An asparagine on a loop stood out at this site on a DUF3277 family protein, with all three CDRs of the starting nanobody gathered around it. Every structure and binding effect described here was a model's computed guess, plausible but never measured.

Target sequence: MGKIKTYNPKEVTVAFGNHIVTGYADDSFITIDPNGDGVTKKVGCDGEIVRSISPDDTYIVKITVLQTSDTNSFLQERFAEDRQTGNGMFPILIKDLKGGMVFSTDAAWPIKPASRGFGKESTNREWELHTGSGNLTE

Starting nanobody: QVQLQESGGGLVQAGGSLRLSCAASGSVSSLYSMGWYRQAPGKQRELVAVIPNRYTRYADSVKGRFTISRDNAKNTVYLQMDSLRPEDTAVYYCNAIDRSNLSLRYWGQGTQVTVSS

This is the structural model for those sequences.
């Protein structure tokens, strides 16, 4: 089992498909948990996802953005499409500022609508994404 | 450096069809994603369809009517537009995202699509 990795949003660029993630909540971190389910397949998919049977091959990605972030609209649309058709997946690519690869996966999807923050952080939206097979650089 | 060249625009009656093409040239191995955006007069440029990797995503207004596809051998992305409506009238722009610098976007010059009622 690998360790959860955390990244400062100012030190990486994150792409969800064609969408570049912006509008991160103050003092938030991107987390990548290499302890996913090990095997993922969505009902109704065309079978394009690469199946994995190892915990090292699937991931859970979490981000926190402000409610005004365009990333909320992207993820809400993907969640809705996935619920309707099973076809709301998208690739993730994360690079550091020098262009080095940090993380990649061919398929990811939000598992639920965003969670709200509490108190002073009530404008925050936390998203949890599950992935198929991925590559995380140490 | 990547150059994008659109073609296939024109005038069509409502209910008709057009197929747009966008050929990429130059350092094409550096591309992560390709797609189509459009801009009607007085409006902001909006996403129409994108195909990062093999997963398609469409604006709600075009789902079921437009189909994006990509021919990797020709480095070309296509937009098949069926059941066209007057509100689809816009300049359509090809877009691509650089793999090494995800904030770097390439844009074509645009092709006009006009749908008459």
């Amino acid at each position: 089992m690998g360790k959860i990795k955390t990244y400062n949003p100012k030190e990486v660029t994150v792409a969800f498909g064609n969408h570049i993630v912006t509008g991160y909540a103050d003092d938030s971190f991107i987390t990548i948990d290499p302890n996913g389910d090990g095997v993922t397949k969505k009902v109704g998919c065309d079978g394009e996802i690469v199946r994995s049977i190892s915990p090292d091959d699937t991931y859970i990605v979490k981000i926190t953005v402000l409610q005004t972030s365009d990333t909320n609209s992207f993820l809400q649309e993907r969640f809705a499409e996935d619920r309707q058709t099973g076809n709301g997946m998208f690739p993730i690519l994360i690079k550091d500022l020098k262009g080095g690869m940090v993380f990649s996966t061919d398929a990811a999807w939000p598992i639920k609508p965003a969670s709200r923050g509490f108190g002073k952080e009530s404008t925050n939206r936390e998203w949890e994404l599950h992935t198929g097979s991925g590559n995380l650089t140490e | 450096q990547v150059q994008l060249q659109e073609s296939g625009g024109g005038l069509v009656q409502a209910g008709g069809s057009l197929r747009l093409s966008c050929a990429a040239s130059g350092s094409v191995s550096s591309l992560y994603s390709m797609g189509w955006y459009r801009q009607a007069p007085g409006k902001q440029r909006e996403l129409v369809a994108v195909i990062p990797n093999r997963y398609t995503r469409y604006a709600d207004s075009v789902k079921g009517r437009f189909t994006i596809s990509r021919d990797n051998a020709k480095n070309t992305v296509y937009l098949q537009m069926d059941s066209l409506r007057p509100e689809d009238t816009a300049v359509y722009y090809c877009n691509a995202i650089d793999r090494s610098n995800l904030s770097l976007r390439y844009w074509g010059q645009g092709t006009q699509v006009t749908v008459s009622s």

With each chain numbered sequentially, rather than by an antibody scheme, that asparagine was N18. Nearby, the target offered nonpolar strand residues A15 and L93, a loop carrying M89, F90 and P91, and a helix bearing F74, E77 and R78. The starting nanobody served as the first lead.

## Design 1: position 32

Y32W, in CDR1, was predicted to bind far more tightly and became the current lead. Tyrosine had rested against target G17 and L93. Tryptophan kept the L93 contact and a hydrogen bond to the G17 backbone while reaching A15, P91 and I92. This wider nonpolar coverage probably outweighed the hydrogen bonds that binder S33 and R105 lost to target N18, which gained one from binder R57.

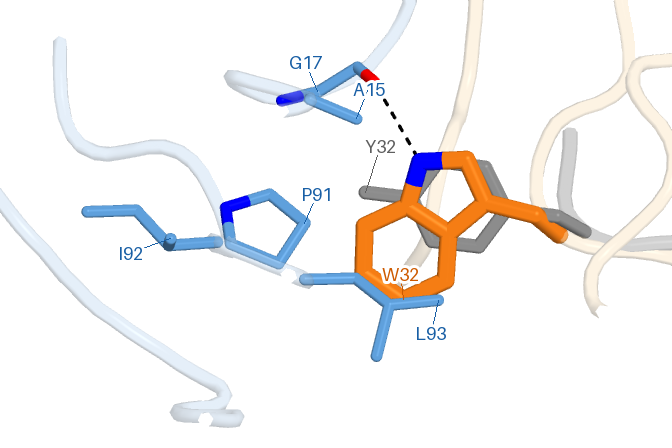
Y32W is shown with the old side chain gray, the new one orange, and target A15, G17, P91, I92 and L93 blue. These views use one predicted model apiece and draw its polar contacts as dashes; the text goes by what most predictions agree on, which may be fewer bonds.

## Design 2: positions 50 and 99

V50I+R99L was computed to be strongly unfavorable and was dropped. In CDR2, isoleucine met target N18 as valine had. In CDR3, R99 had only grazed target L93 and K95, whereas leucine made a backbone hydrogen bond to K95. Binder R54 also gained a salt bridge to target D106, so the contacts did not explain the setback.

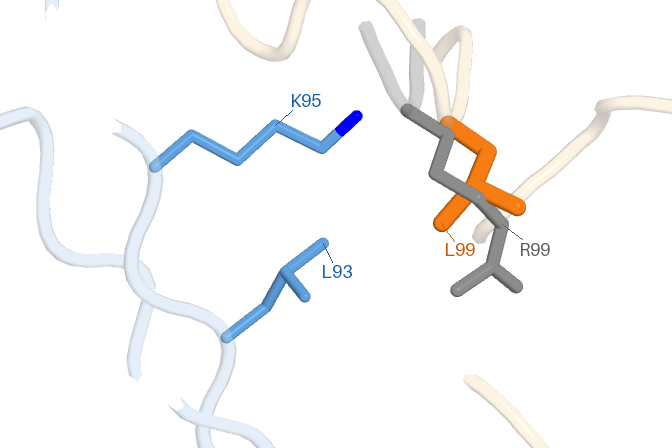
R99L is shown beside target L93 and K95.

## Design 3: positions 55, 97 and 105

Y55T+I97G+R105E was expected to reduce affinity greatly, leaving the lead unchanged. The nanobody adopted a different pose. In CDR2, threonine gave up tyrosine's contact with target M89 and hydrogen-bonded to D106. In CDR3, glycine lost isoleucine's contact with target N18, and glutamate landed near the similarly charged target E81. Lost packing and repulsion could both have contributed.

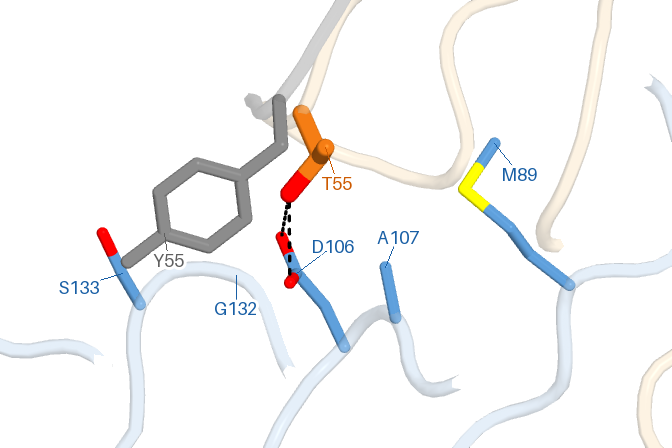
Y55T is shown near target M89, D106 and A107, with the old binder laid onto the new pose.

## Design 4: positions 52 and 55

The predicted effect of P52T+Y55W was positive, and both CDR2 mutations joined the current lead. Threonine retained proline's contact with target P91. Tyrosine had lain against target M89 and A107, while tryptophan spanned G17, F74, F90 and P91 and hydrogen-bonded to the M89 backbone. A larger ring plausibly suited this aromatic patch, although neither mutation was tested alone.

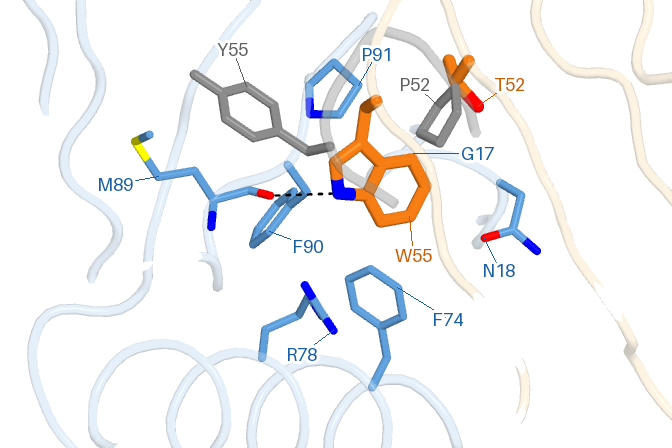
P52T+Y55W is shown with target residues including G17, F74, M89, F90 and P91.

## Design 5: position 99

The R99I design was expected to be a weaker binder and was set aside. Isoleucine turned arginine's glancing contacts into packing against target L93 and a backbone hydrogen bond to K95. However, binder L102 lost touch with target A15, suggesting that a closer fit at one CDR3 position disturbed another.

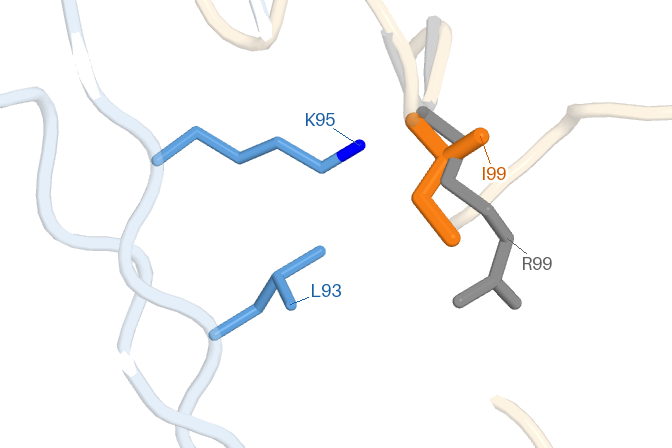
R99I is shown next to target L93 and K95.

## Design 6: position 53

N53Q was computed to be roughly neutral, so the lead kept its asparagine. That CDR2 residue had skimmed target P91 and D106, and the longer glutamine formed a hydrogen bond to D106. Such a bond may add little when it merely replaces bonds to water.

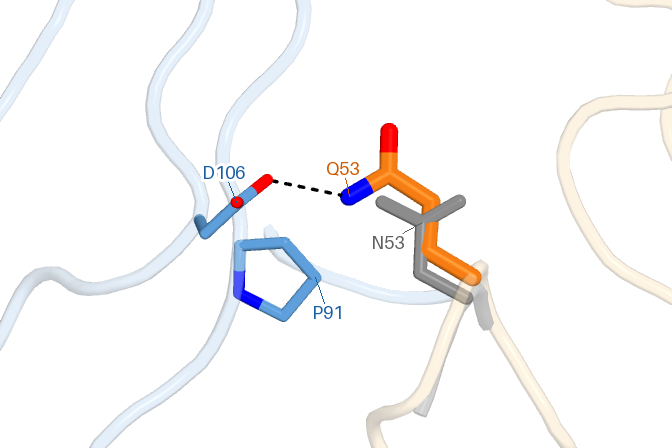
N53Q is shown with target P91 and D106.

## Design 7: position 32

W32N was predicted to bind far more weakly and was rejected. No reliable pose emerged. A small polar amide presumably could not cover target A15, P91, I92 and L93 as the tryptophan ring had.

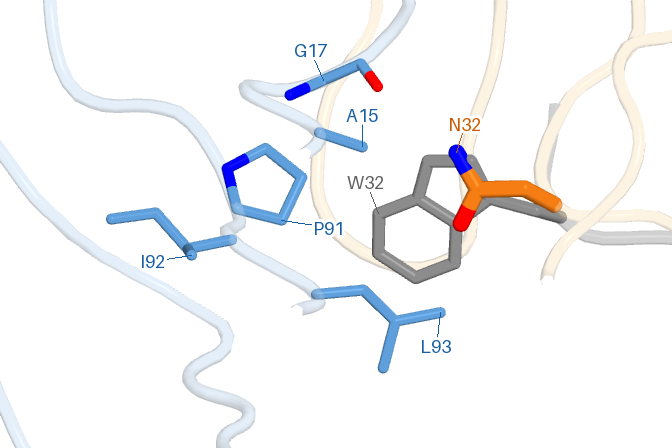
W32N is laid onto the earlier design's pose, beside target A15, G17, P91, I92 and L93.

## Design 8: positions 57, 102 and 105

For R57H+L102F+R105K, the predicted effect was strongly negative, and the lead stood. In CDR2, histidine lost arginine's salt bridge to target E77 and its contact with F74. In CDR3, phenylalanine kept leucine's partners and added target I20, while lysine gave up arginine's faint contacts with target N18 and I20. Losing hold of the helix was a plausible cause, but the mutations were not separated.

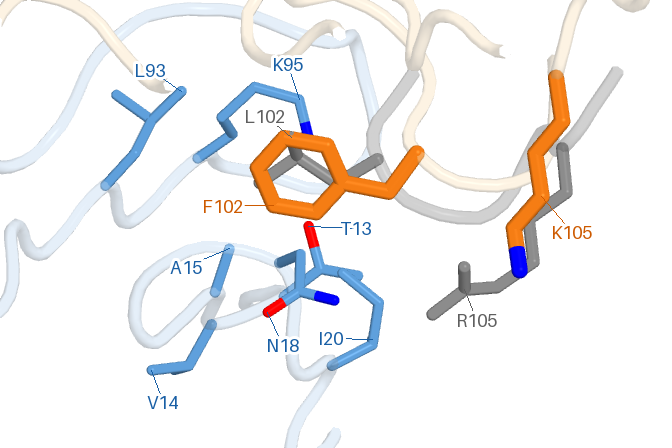
L102F+R105K is shown with target residues including T13, A15, I20, L93 and K95.

## Design 9: position 102

L102D was expected to reduce affinity sharply and was discarded. Leucine had nestled among target T13, A15, L93 and K95, and the variant could not be placed with confidence. Burying a carboxylate is costly, which probably made aspartate a poor match for this largely nonpolar strand surface.

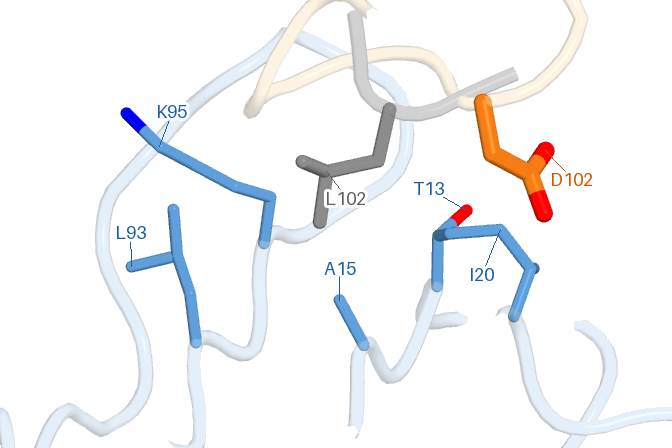
L102D is laid onto the earlier design's pose, near target T13, A15, I20, L93 and K95.

## Design 10: positions 32 and 33

W32K+S33V was computed to be highly unfavorable and was not kept. The old CDR1 residues had covered the target surface around P91 and touched N18, respectively, but their replacements gave no dependable pose. Given the W32N result, losing the ring was the likelier cause.

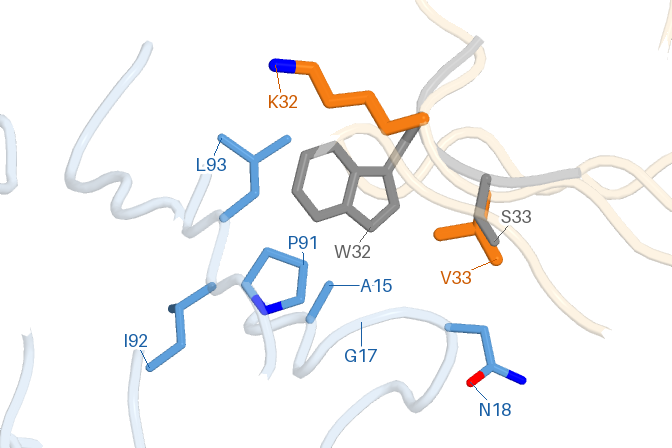
W32K+S33V is laid onto the earlier design's pose, with target residues including G17, N18, P91 and L93.

## Design 11: positions 33 and 99

With S33L+R99K, the nanobody was expected to be a much weaker binder, so the lead remained. Leucine added target G17 to serine's N18 contact, and lysine gained a backbone hydrogen bond to target K95. Meanwhile, binder W32 lost its hydrogen bond to target G17 and its contact with I92. Extra bulk at position 33 may have nudged the neighboring tryptophan aside.

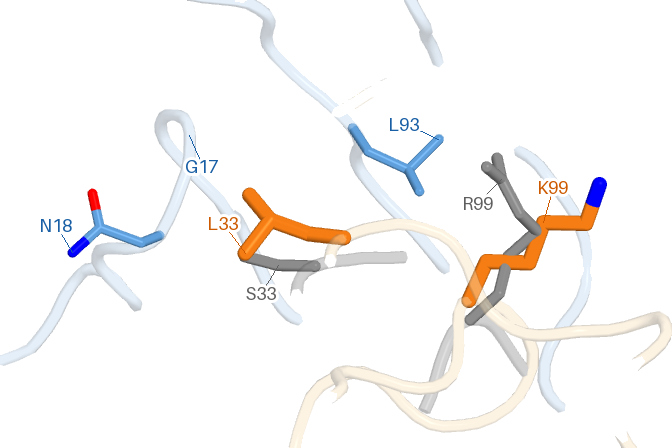
S33L+R99K is shown with target G17, N18 and L93.

## Design 12: positions 50, 100 and 105

V50H+S100T+R105K was expected to enhance affinity and became the current lead. Histidine sat against target N18, as valine had. In CDR3, threonine stayed at the fringe of target K95 and G99, and lysine only brushed target I20. Binder R57 regained its hydrogen bond to target N18, hinting at a better polar fit there, though no single mutation could be credited.

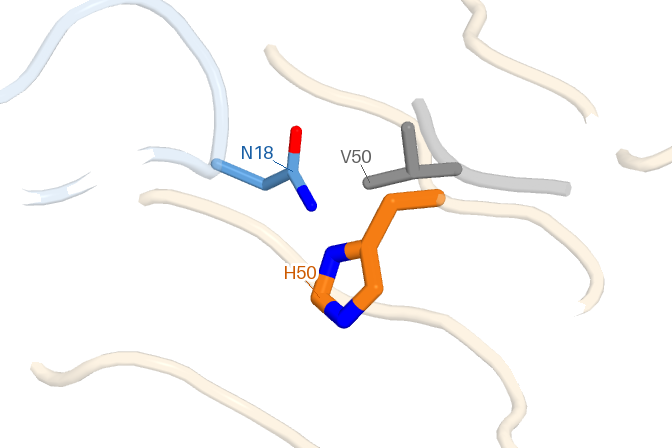
V50H is shown beside target N18.

## Design 13: positions 55 and 102

W55E+L102N was predicted to bind much more weakly and was dropped. The variant had no trustworthy pose. Polar side chains had replaced both the ring against target F74, F90 and P91 and the leucine over A15 and L93, probably stripping away hydrophobic support on both patches.

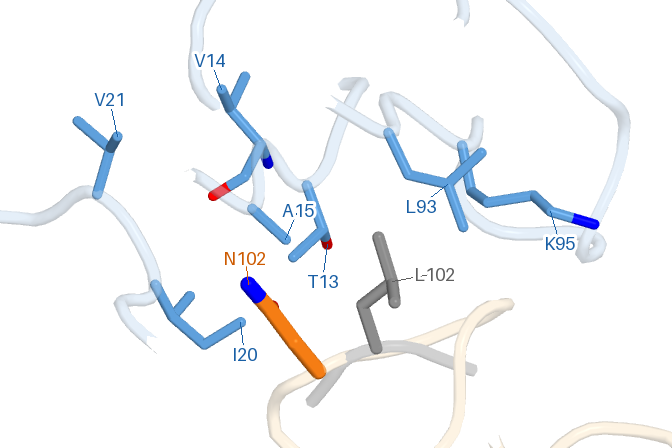
L102N is laid onto the earlier design's pose, near target residues including T13, A15, L93 and K95.

## Design 14: position 50

The predicted effect of H50Y was strongly negative, so histidine stayed. It had leaned on target N18, whereas the tyrosine variant could not be positioned reliably. The longer ring may have crowded that loop, but no contacts were available to confirm this.

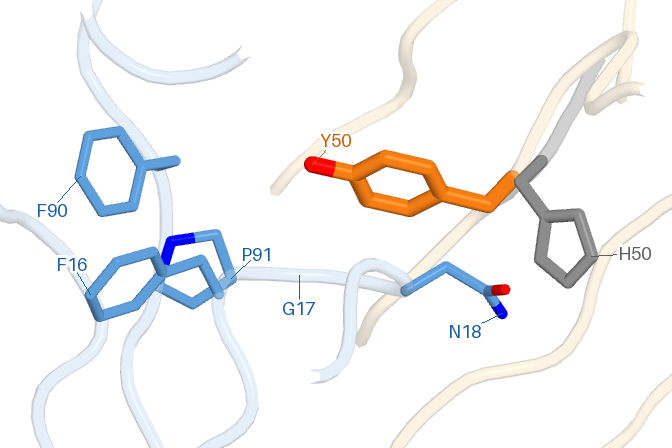
H50Y is shown with target F16, G17, N18, F90 and P91.

## Design 15: positions 52, 53 and 105

T52N+N53L+K105Y was computed to be very unfavorable and was not adopted. Asparagine kept threonine's contacts and added a hydrogen bond to the target N18 backbone. Leucine pressed against target D106, and tyrosine, like lysine, hardly reached target I20. A nonpolar group beside a carboxylate may have been costly, as may binder W55's lost contact with target F74, despite a new salt bridge from framework K63 to target E77.

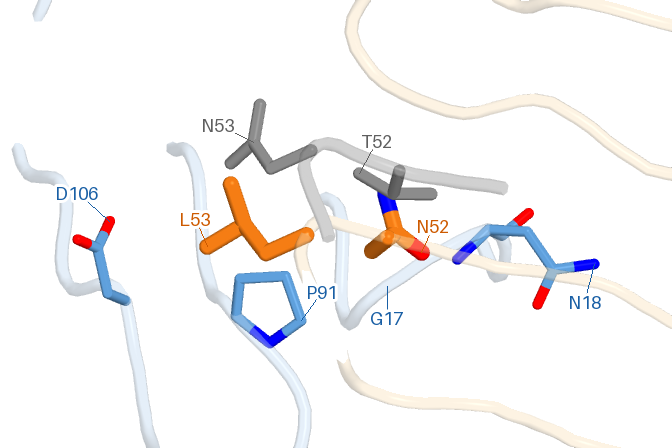
T52N+N53L is shown with target G17, N18, P91 and D106.

## The resulting nanobody

The best overall was design 12, carrying Y32W+V50H+P52T+Y55W+S100T+R105K. It had a confidently modelled interface and was predicted to bind far more tightly than the starting nanobody.

Final sequence: QVQLQESGGGLVQAGGSLRLSCAASGSVSSLWSMGWYRQAPGKQRELVAHITNRWTRYADSVKGRFTISRDNAKNTVYLQMDSLRPEDTAVYYCNAIDRTNLSLKYWGQGTQVTVSS

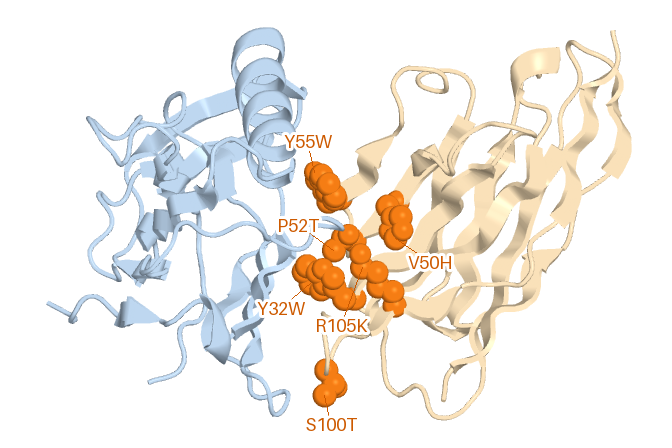
The whole final complex is shown with the target pale blue, the binder pale orange, and side chains that differ from the start as orange spheres.

The predictions favored hydrophobic anchors from each CDR. Binder W32 covered target A15, P91, I92 and L93, binder W55 lay against target F74, F90 and P91, and binder L102 rested on the strands. Both tryptophans also hydrogen-bonded to the target backbone. Single mutations supported W32 and L102, while the evidence for W55 came from combinations.

Around target N18, the favored binder had a small S33, H50, a nonpolar I97, and R57, which also formed a salt bridge to target E77. The predictions argued against small polar or charged residues at the anchors, tyrosine at position 50 and, less certainly, bulk at position 33. They also favored keeping binder R99: every design that replaced it gained a backbone hydrogen bond to target K95, yet was predicted to bind more weakly.